Mutations in a minibinder designed against LSm5

Target, U6 snRNA-associated Sm-like protein LSm5: MATIESGACYLPLALVDKCLGTKVWIIMKGEKEITGVLRGFDDYMNVVLDDVTEYTSKPTGVETTELKDALVNGTNIAMMVPGDKTA

Starting binder, 93 residues: SLAEEYMRKIRELVEERKSFDEISNAMLDQMQEVIESLPEEKRKYARRSKRKFKEVVEAFKRNLEESDDEDDEELYILLLMNFFQIFLQDYLN

Predicted starting complex, target first:
């Protein structure tokens, strides 16, 4: 059985499943980070979050954007950390 | 490739069942080696990425202190290795 993960982010699904309904900190490829409550995920590591805060690092500082929900494509995820973003 | 050689060394530490600290420190050391090999204009981005990796390591250590699940350490190491792979691809490929 061939894998279809060429170039995709690999996350241990056992850890992601343990985070359902709790706050997670996601580090994206690039200059973005996202926190939110994990609502769900699929086999392709796409992730749906609630109560989202998006952090964008710019030369002038960190800009934040708040969203009701967000769909995050798994190929853009570099890291997922259980818990809120640390200061 | 050089990226493959760096990752192979980390996999060897995992196979030898080295501690979380030993494995994460090895990745940080290799990230520093990569940073020092880069042209100056790229070092800023690589240093920022290494700093973020270090922040995650500290968050994982705190989570492990509170965890009852022995499997968490292995899962956190796999997550760090994935981040490390992306770092290597960004700066060595």
């Amino acid at each position: 059985m061939a894998t279809i993960e060429s170039g995709a982010c690999y996350l241990p699904l056992a850890l992601v499943d343990k985070c359902l309904g709790t706050k997670v900190w996601i580090i994206m490829k690039g200059e973005k980070e996202i926190t939110g409550v994990l609502r769900g995920f699929d086999d392709y590591m796409n992730v749906v979050l609630d109560d989202v805060t998006e952090y964008t690092s710019k030369p002038t500082g960190v800009e934040t954007t708040e969203l009701k929900d967000a769909l995050v494509n798994g190929t853009n995820i570099a890291m997922m950390v259980p818990g809120d973003k640390t200061a | 490739s050089l990226a493959e050689e760096y990752m192979r060394k980390i996999r060897e530490l995992v196979e030898e069942r080295k501690s979380f600290d030993e494995i994460s420190n090895a990745m940080l050391d290799q990230m520093q080696e990569v940073i020092e090999s880069l042209p100056e204009e790229k070092r800023k981005y690589a240093r920022r990425s290494k700093r973020k990796f270090k922040e995650v390591v500290e968050a994982f250590k705190r989570n492990l202190e509170e965890s009852d699940d022995e499997d968490d350490e292995e899962l956190y190491i796999l997550l760090l290795m994935n981040f490390f792979q992306i770092f290597l691809q960004d700066y060595l490929n």

The site centres on a hydrophobic patch of target strand residues, W25, I27, A78, M79, V81 and P82, and extends to loop residue P12 and helical L15. The binder covers it with V56 and F60 from helix 3 and L75, Y76, L79, F83 and I86 from helix 4. Salt bridges join binder R48 to target E31, binder K52 to target E33, and binder D69 and D72 to target K18. All structures and binding effects described here are computed predictions rather than measurements.

Swap in Y76W/I86L, both on helix 4, and the binder is predicted to end up far weaker than the starting design. The leucine still meets target A78, but the bulkier tryptophan loses the tyrosine's contact with target P82, and binder N63 no longer hydrogen-bonds to that proline's backbone. Disturbance around the proline is a plausible cause.

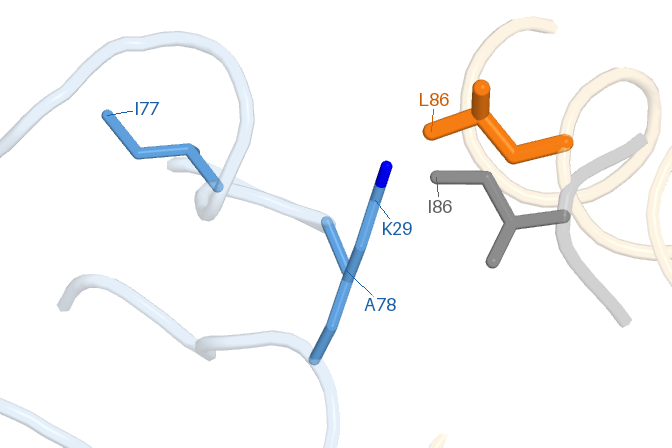
Binder mutation I86L near target K29, I77 and A78, with the old side chain gray, the new one orange and target residues blue. Only one of the repeated predictions is pictured each time, with dashes for its possible hydrogen bonds; only those that persist from model to model count as bonds in the text.

The D21E/L78E mutations boost predicted affinity, and this variant becomes the running best. Binder position 21, on helix 2, has no lasting target contact with either side chain. On helix 4, the new E78 reaches target M1, whereas the leucine had no regular partner, and binder N82 gains contact with target Y10. Closer engagement of the target's N-terminal segment may explain the gain, although neither mutation is tested alone.

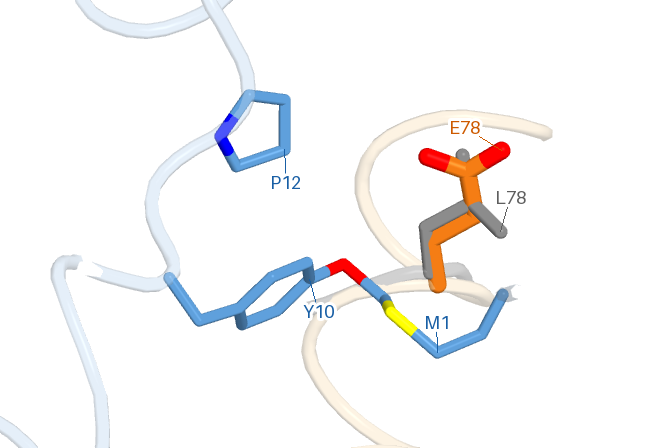
Binder mutation L78E with target M1, Y10 and P12.

For K52M/L80V, modelled binding is far lower than for the running best. On helix 3, methionine lies against target W25, I27 and E33 but cannot replace the lysine's salt bridge to E33. Binder position 80 loses its faint contact with target M79, and binder I86 leaves target A78. The lost charge pair may matter more than relief from repulsion by nearby target K85.

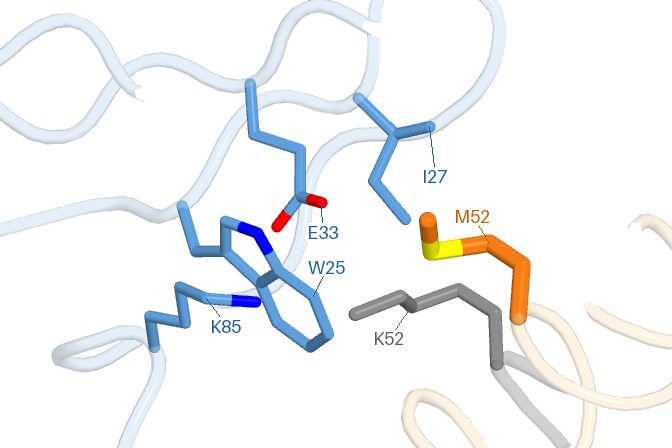
Binder mutation K52M with target W25, I27, E33 and K85.

In essence, F60L/Y76F pushes predicted binding downward. The smaller binder residue at 60 trades target M79 for P82 while keeping V81, and binder F76 adds target L15. The binder shifts, gaining contacts that include a salt bridge from its E55 to target K85. These apparently fail to compensate as binder L75 and L79 leave target P12 and binder N63 loses its hydrogen bond.

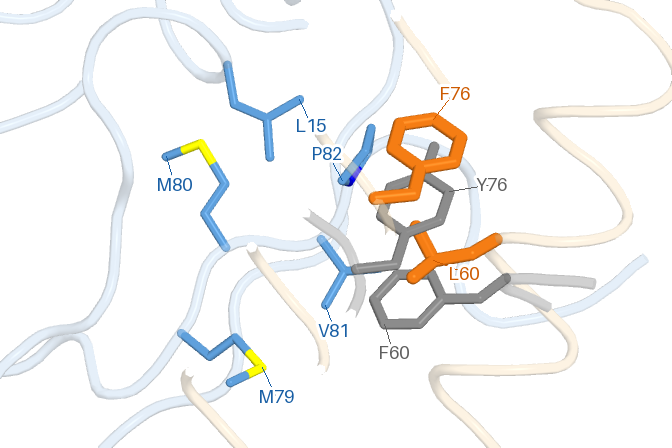
Binder mutations F60L/Y76F with target L15, M79, V81 and P82.

With L75I/L79K swapped in, the design is expected to be a far weaker binder, and it cannot be placed reliably on the target. Both helix 4 leucines previously rested against target P12 and L15, with L79 also reaching target M79. Burying a lysine charge among these nonpolar residues is probably costly, although the branched isoleucine may contribute.

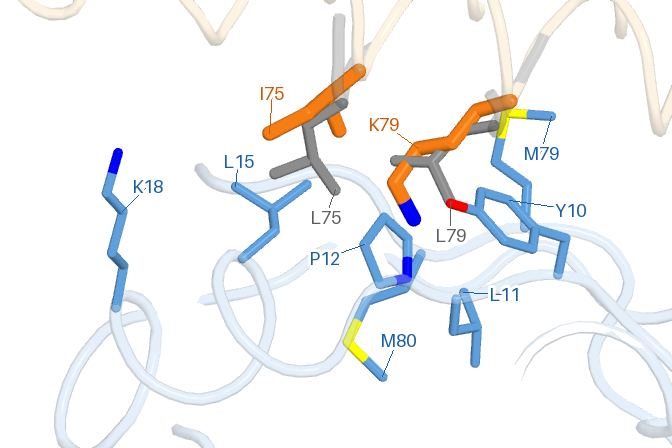
Binder mutations L75I/L79K with target P12, L15, K18 and M79.

The K52R/L80F mutations severely compromise predicted affinity, leaving no trustworthy bound arrangement. Arginine retains the charge with which binder K52 pairs with target E33, but has a broader tip. Phenylalanine adds bulk where binder L80 only grazed target M79. Either could disturb the fit, and there are no reliable new contacts to distinguish them.

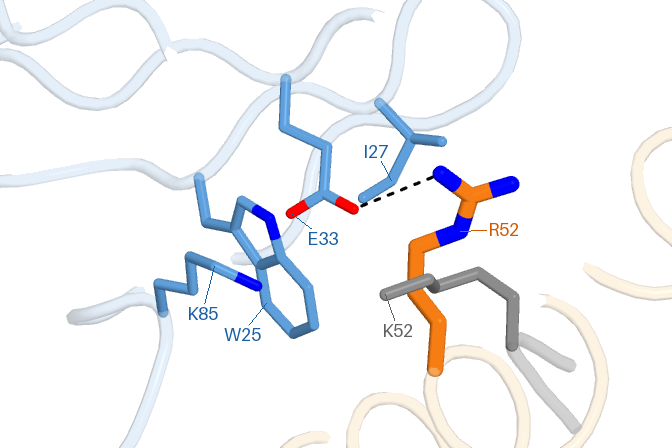
Binder mutation K52R with target W25, I27, E33 and K85.

For V56G/N82E, computed binding is far lower. Binder V56 nestles among target W25, M79 and V81, which glycine scarcely reaches, and glutamate at 82 loses the asparagine's contact with target Y10. Binder L79 and I86 also separate from target M79 and A78, respectively. Glycine probably leaves a hollow in the hydrophobic interface and may loosen helix 3.

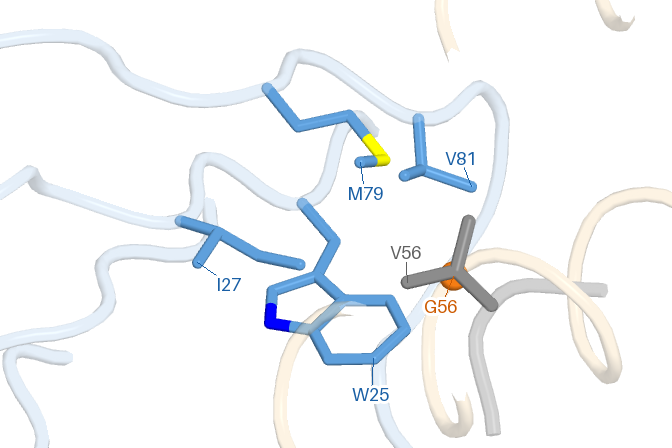
Binder mutation V56G with target W25, I27, M79 and V81.

Overall, E74A/F83Y pushes predicted binding upward, and both mutations join the running best. Binder position 74 makes no persistent target contact before or after. The tyrosine at 83 keeps the ring against target M79 and also reaches target A78. Wider coverage of this strand may help, as may alanine's strong preference for helices.

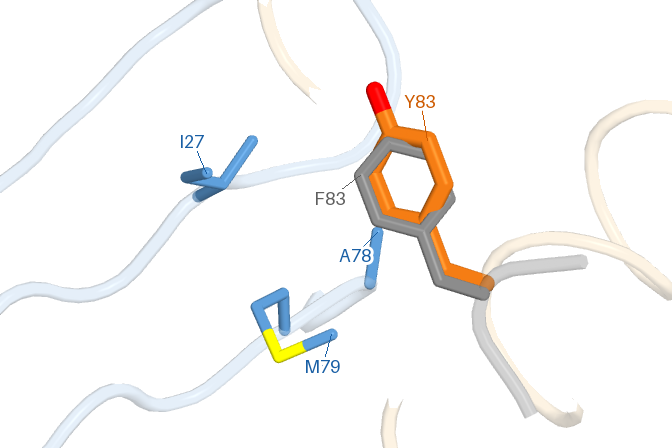
Binder mutation F83Y with target I27, A78 and M79.

Swap in N63L/L79A and the result is a stronger predicted binder, which becomes the running best. Binder L63 exchanges a backbone hydrogen bond for nonpolar contact with target P82, while A79 keeps target M79 and releases L15. Helix 4 contacts rearrange: binder L75 moves from target L15 to A14, binder Y76 from target P82 to L15, and binder E78 meets target P12. The smaller alanine may let this helix settle differently, but its effect is not separable from the leucine's.

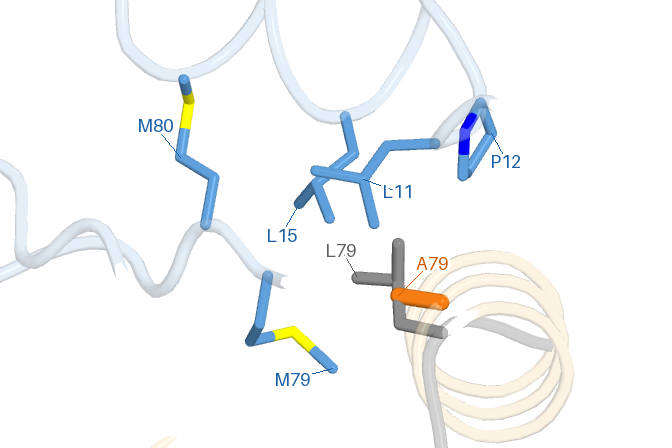
Binder mutation L79A with target P12, L15 and M79.

The A59V/L75N mutations compromise modelled affinity. Valine at 59, on helix 3, firms up a marginal contact with target V81. Asparagine at 75 keeps target P12 but loses A14, and binder Q85 parts from target C9. A polar amide probably suits this nonpolar spot less well than leucine does.

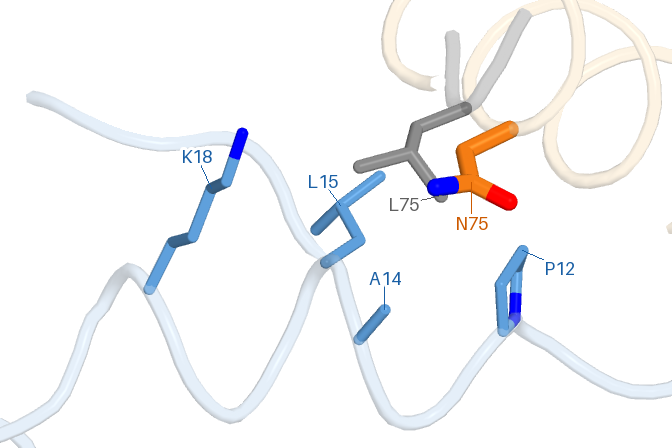
Binder mutation L75N with target P12, A14, L15 and K18.

For E78F/N82L, predicted binding is far lower. Binder F78 touches target P12, as the glutamate did. Binder N82, which in the running best contacts target C9 and hydrogen-bonds to the backbone of target Y10, gives way to a leucine that lies along target Y10, L11 and P12 without that bond. Binder Q85 and I86 also lose target C9 and K29, respectively. Added hydrophobic surface seems insufficient at this loop.

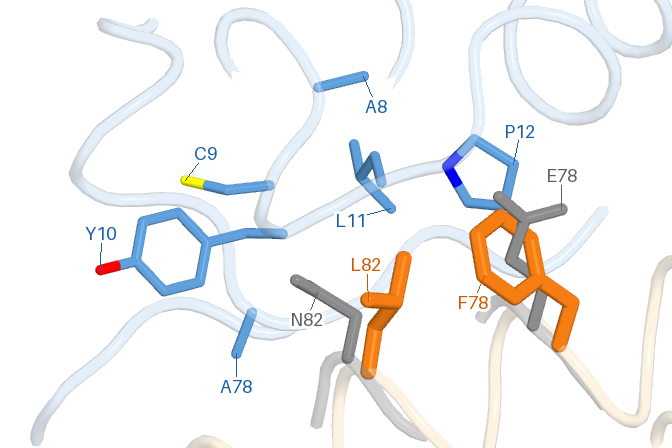
Binder mutations E78F/N82L with target C9, Y10, L11 and P12.

Taken together, A59F/Y83F pushes computed binding sharply downward. Binder F59 reaches target W25, V81 and D84, where alanine made only glancing contact, and F83 retains target A78 and M79. Binder L75, however, loses target P12. Crowding by the new ring or loss of the tyrosine hydroxyl could be responsible, but the contacts do not readily explain so large a drop.

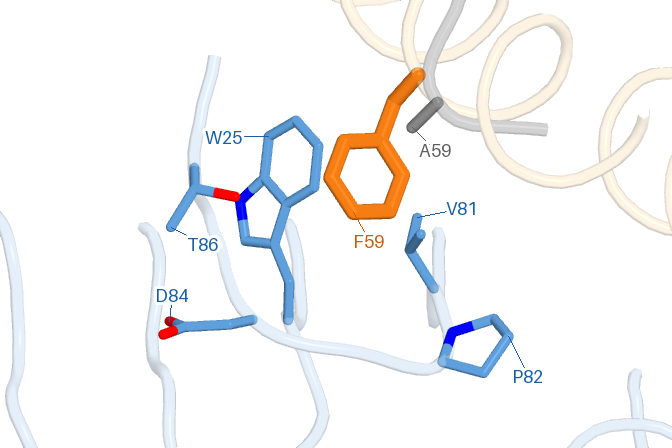
Binder mutation A59F with target W25, V81 and D84.

Swap in N82L/Q89R and the design is predicted to bind about as well as the running best, which is retained. Leucine again gives up the backbone hydrogen bond, while binder position 89, formerly just brushing target C9, now hydrogen-bonds to target Y10. Arginine may offset a cost of N82L, or E78F may have caused much of the drop with E78F/N82L; both readings fit.

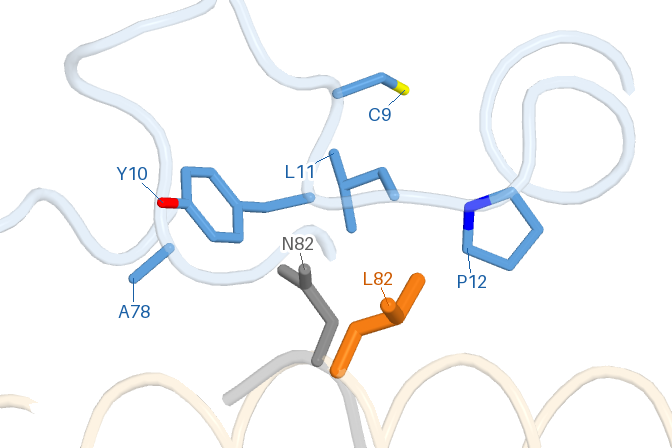
Binder mutation N82L with target C9, Y10, L11 and P12.

The L63F/L75S mutations greatly compromise expected affinity, and no dependable model of the complex emerges. The binder leucines previously covered target P82 from position 63 and target P12 and A14 from position 75. A larger ring may fit poorly at the first spot, while a small polar serine probably leaves the second uncovered, consistent with the variant carrying L75N.

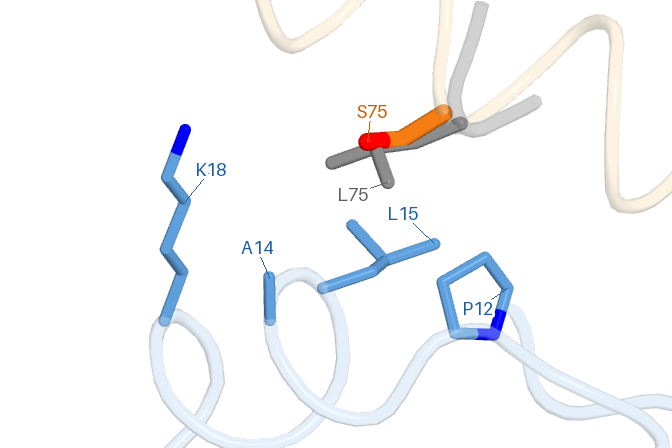
Binder mutation L75S with target P12, A14, L15 and K18.

For L63Q/D69A, modelled binding is lower. Glutamine replaces the leucine's nonpolar contact with a hydrogen bond to the backbone of target P82, like that of the original asparagine. Alanine in the binder loop removes the salt bridge from D69 to target K18. Either change could outweigh a new contact between binder Y83 and target I27.

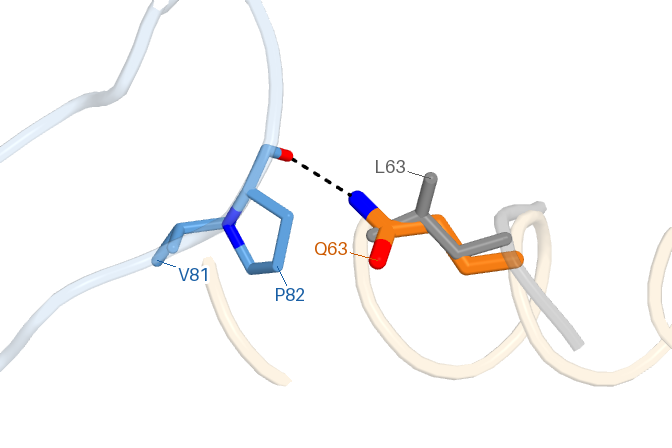
Binder mutation L63Q with target V81 and P82.

In short, V56F/F60M pushes predicted binding steeply downward, and the binder's placement becomes uncertain. Binder V56 and F60 jointly covered target M79 and V81, with the valine also touching target W25. Phenylalanine may be too large for position 56, and flexible methionine may be a poor substitute for the flat ring at 60.

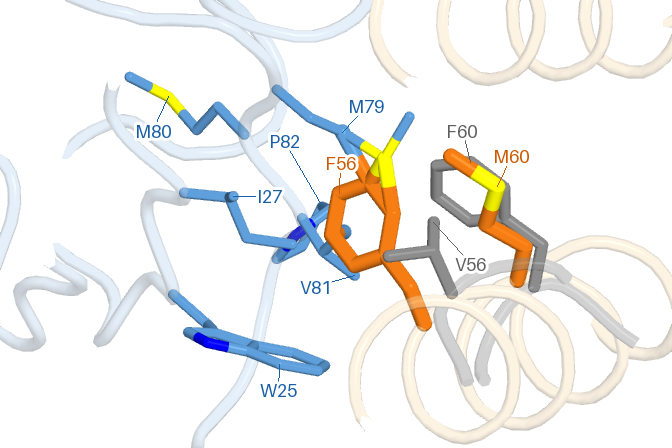
Binder mutations V56F/F60M with target W25, M79 and V81.

With A79S/N82Q swapped in, the design ends up a weaker predicted binder. Serine still touches target M79, and the longer glutamine hydrogen-bonds to the backbone of target Y10 and L11, but neither it nor binder Q85 now contacts target C9. That loss, or a hydroxyl placed in nonpolar surroundings, may outweigh the added bonding.

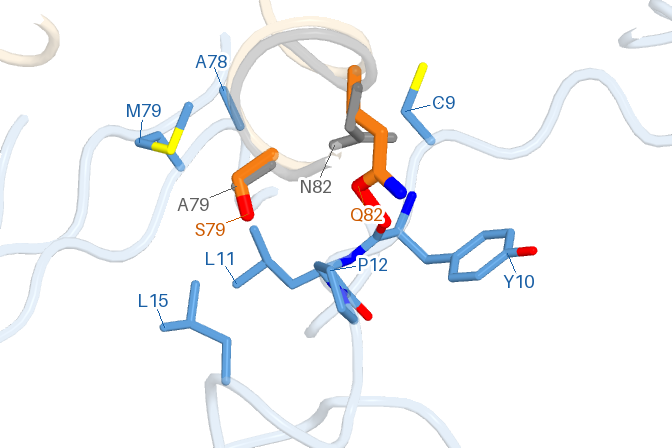
Binder mutations A79S/N82Q with target C9, Y10, L11 and M79.

The best design overall carries D21E/N63L/E74A/L78E/L79A/F83Y. It is predicted to bind far better than the starting design, with a confidently modelled interface.

Final binder: SLAEEYMRKIRELVEERKSFEEISNAMLDQMQEVIESLPEEKRKYARRSKRKFKEVVEAFKRLLEESDDEDDEALYIEALMNYFQIFLQDYLN

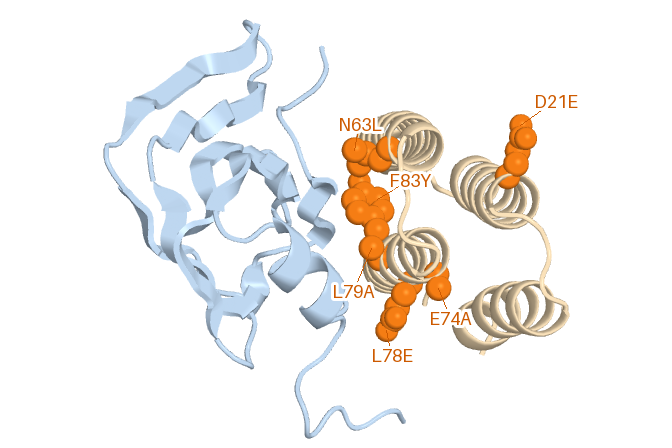
The final complex, with the target pale blue, the binder pale orange and side chains that differ from the start as orange spheres.

The predictions favor a binder that covers target W25, A78, M79, V81 and P82 with closely fitted, largely nonpolar side chains: valine at 56, phenylalanine at 60 and leucine at 63 on helix 3, and alanine at 79, tyrosine at 83 and isoleucine at 86 on helix 4. Against target P12, A14 and L15 they favor binder L75 and Y76, with polar E78 and N82 along the target's N-terminal loop, although leucine at 82 is tolerated alongside R89. Around this core they favor retaining complementary charges, with binder R48 and K52 facing target E31 and E33, and binder D69 and D72 facing target K18.

Because the mutations come in pairs, preferences at single positions remain inferences. The predictions disfavor variants with glycine or a large ring at binder position 56, a nonaromatic residue at 60, polar or charged residues at 75 or 79, added aromatic bulk at 59, 63, 76, 78 or 80, or a lost salt bridge at 52 or 69. Matching size and polarity to each part of the site appears to matter more than simply adding contacts.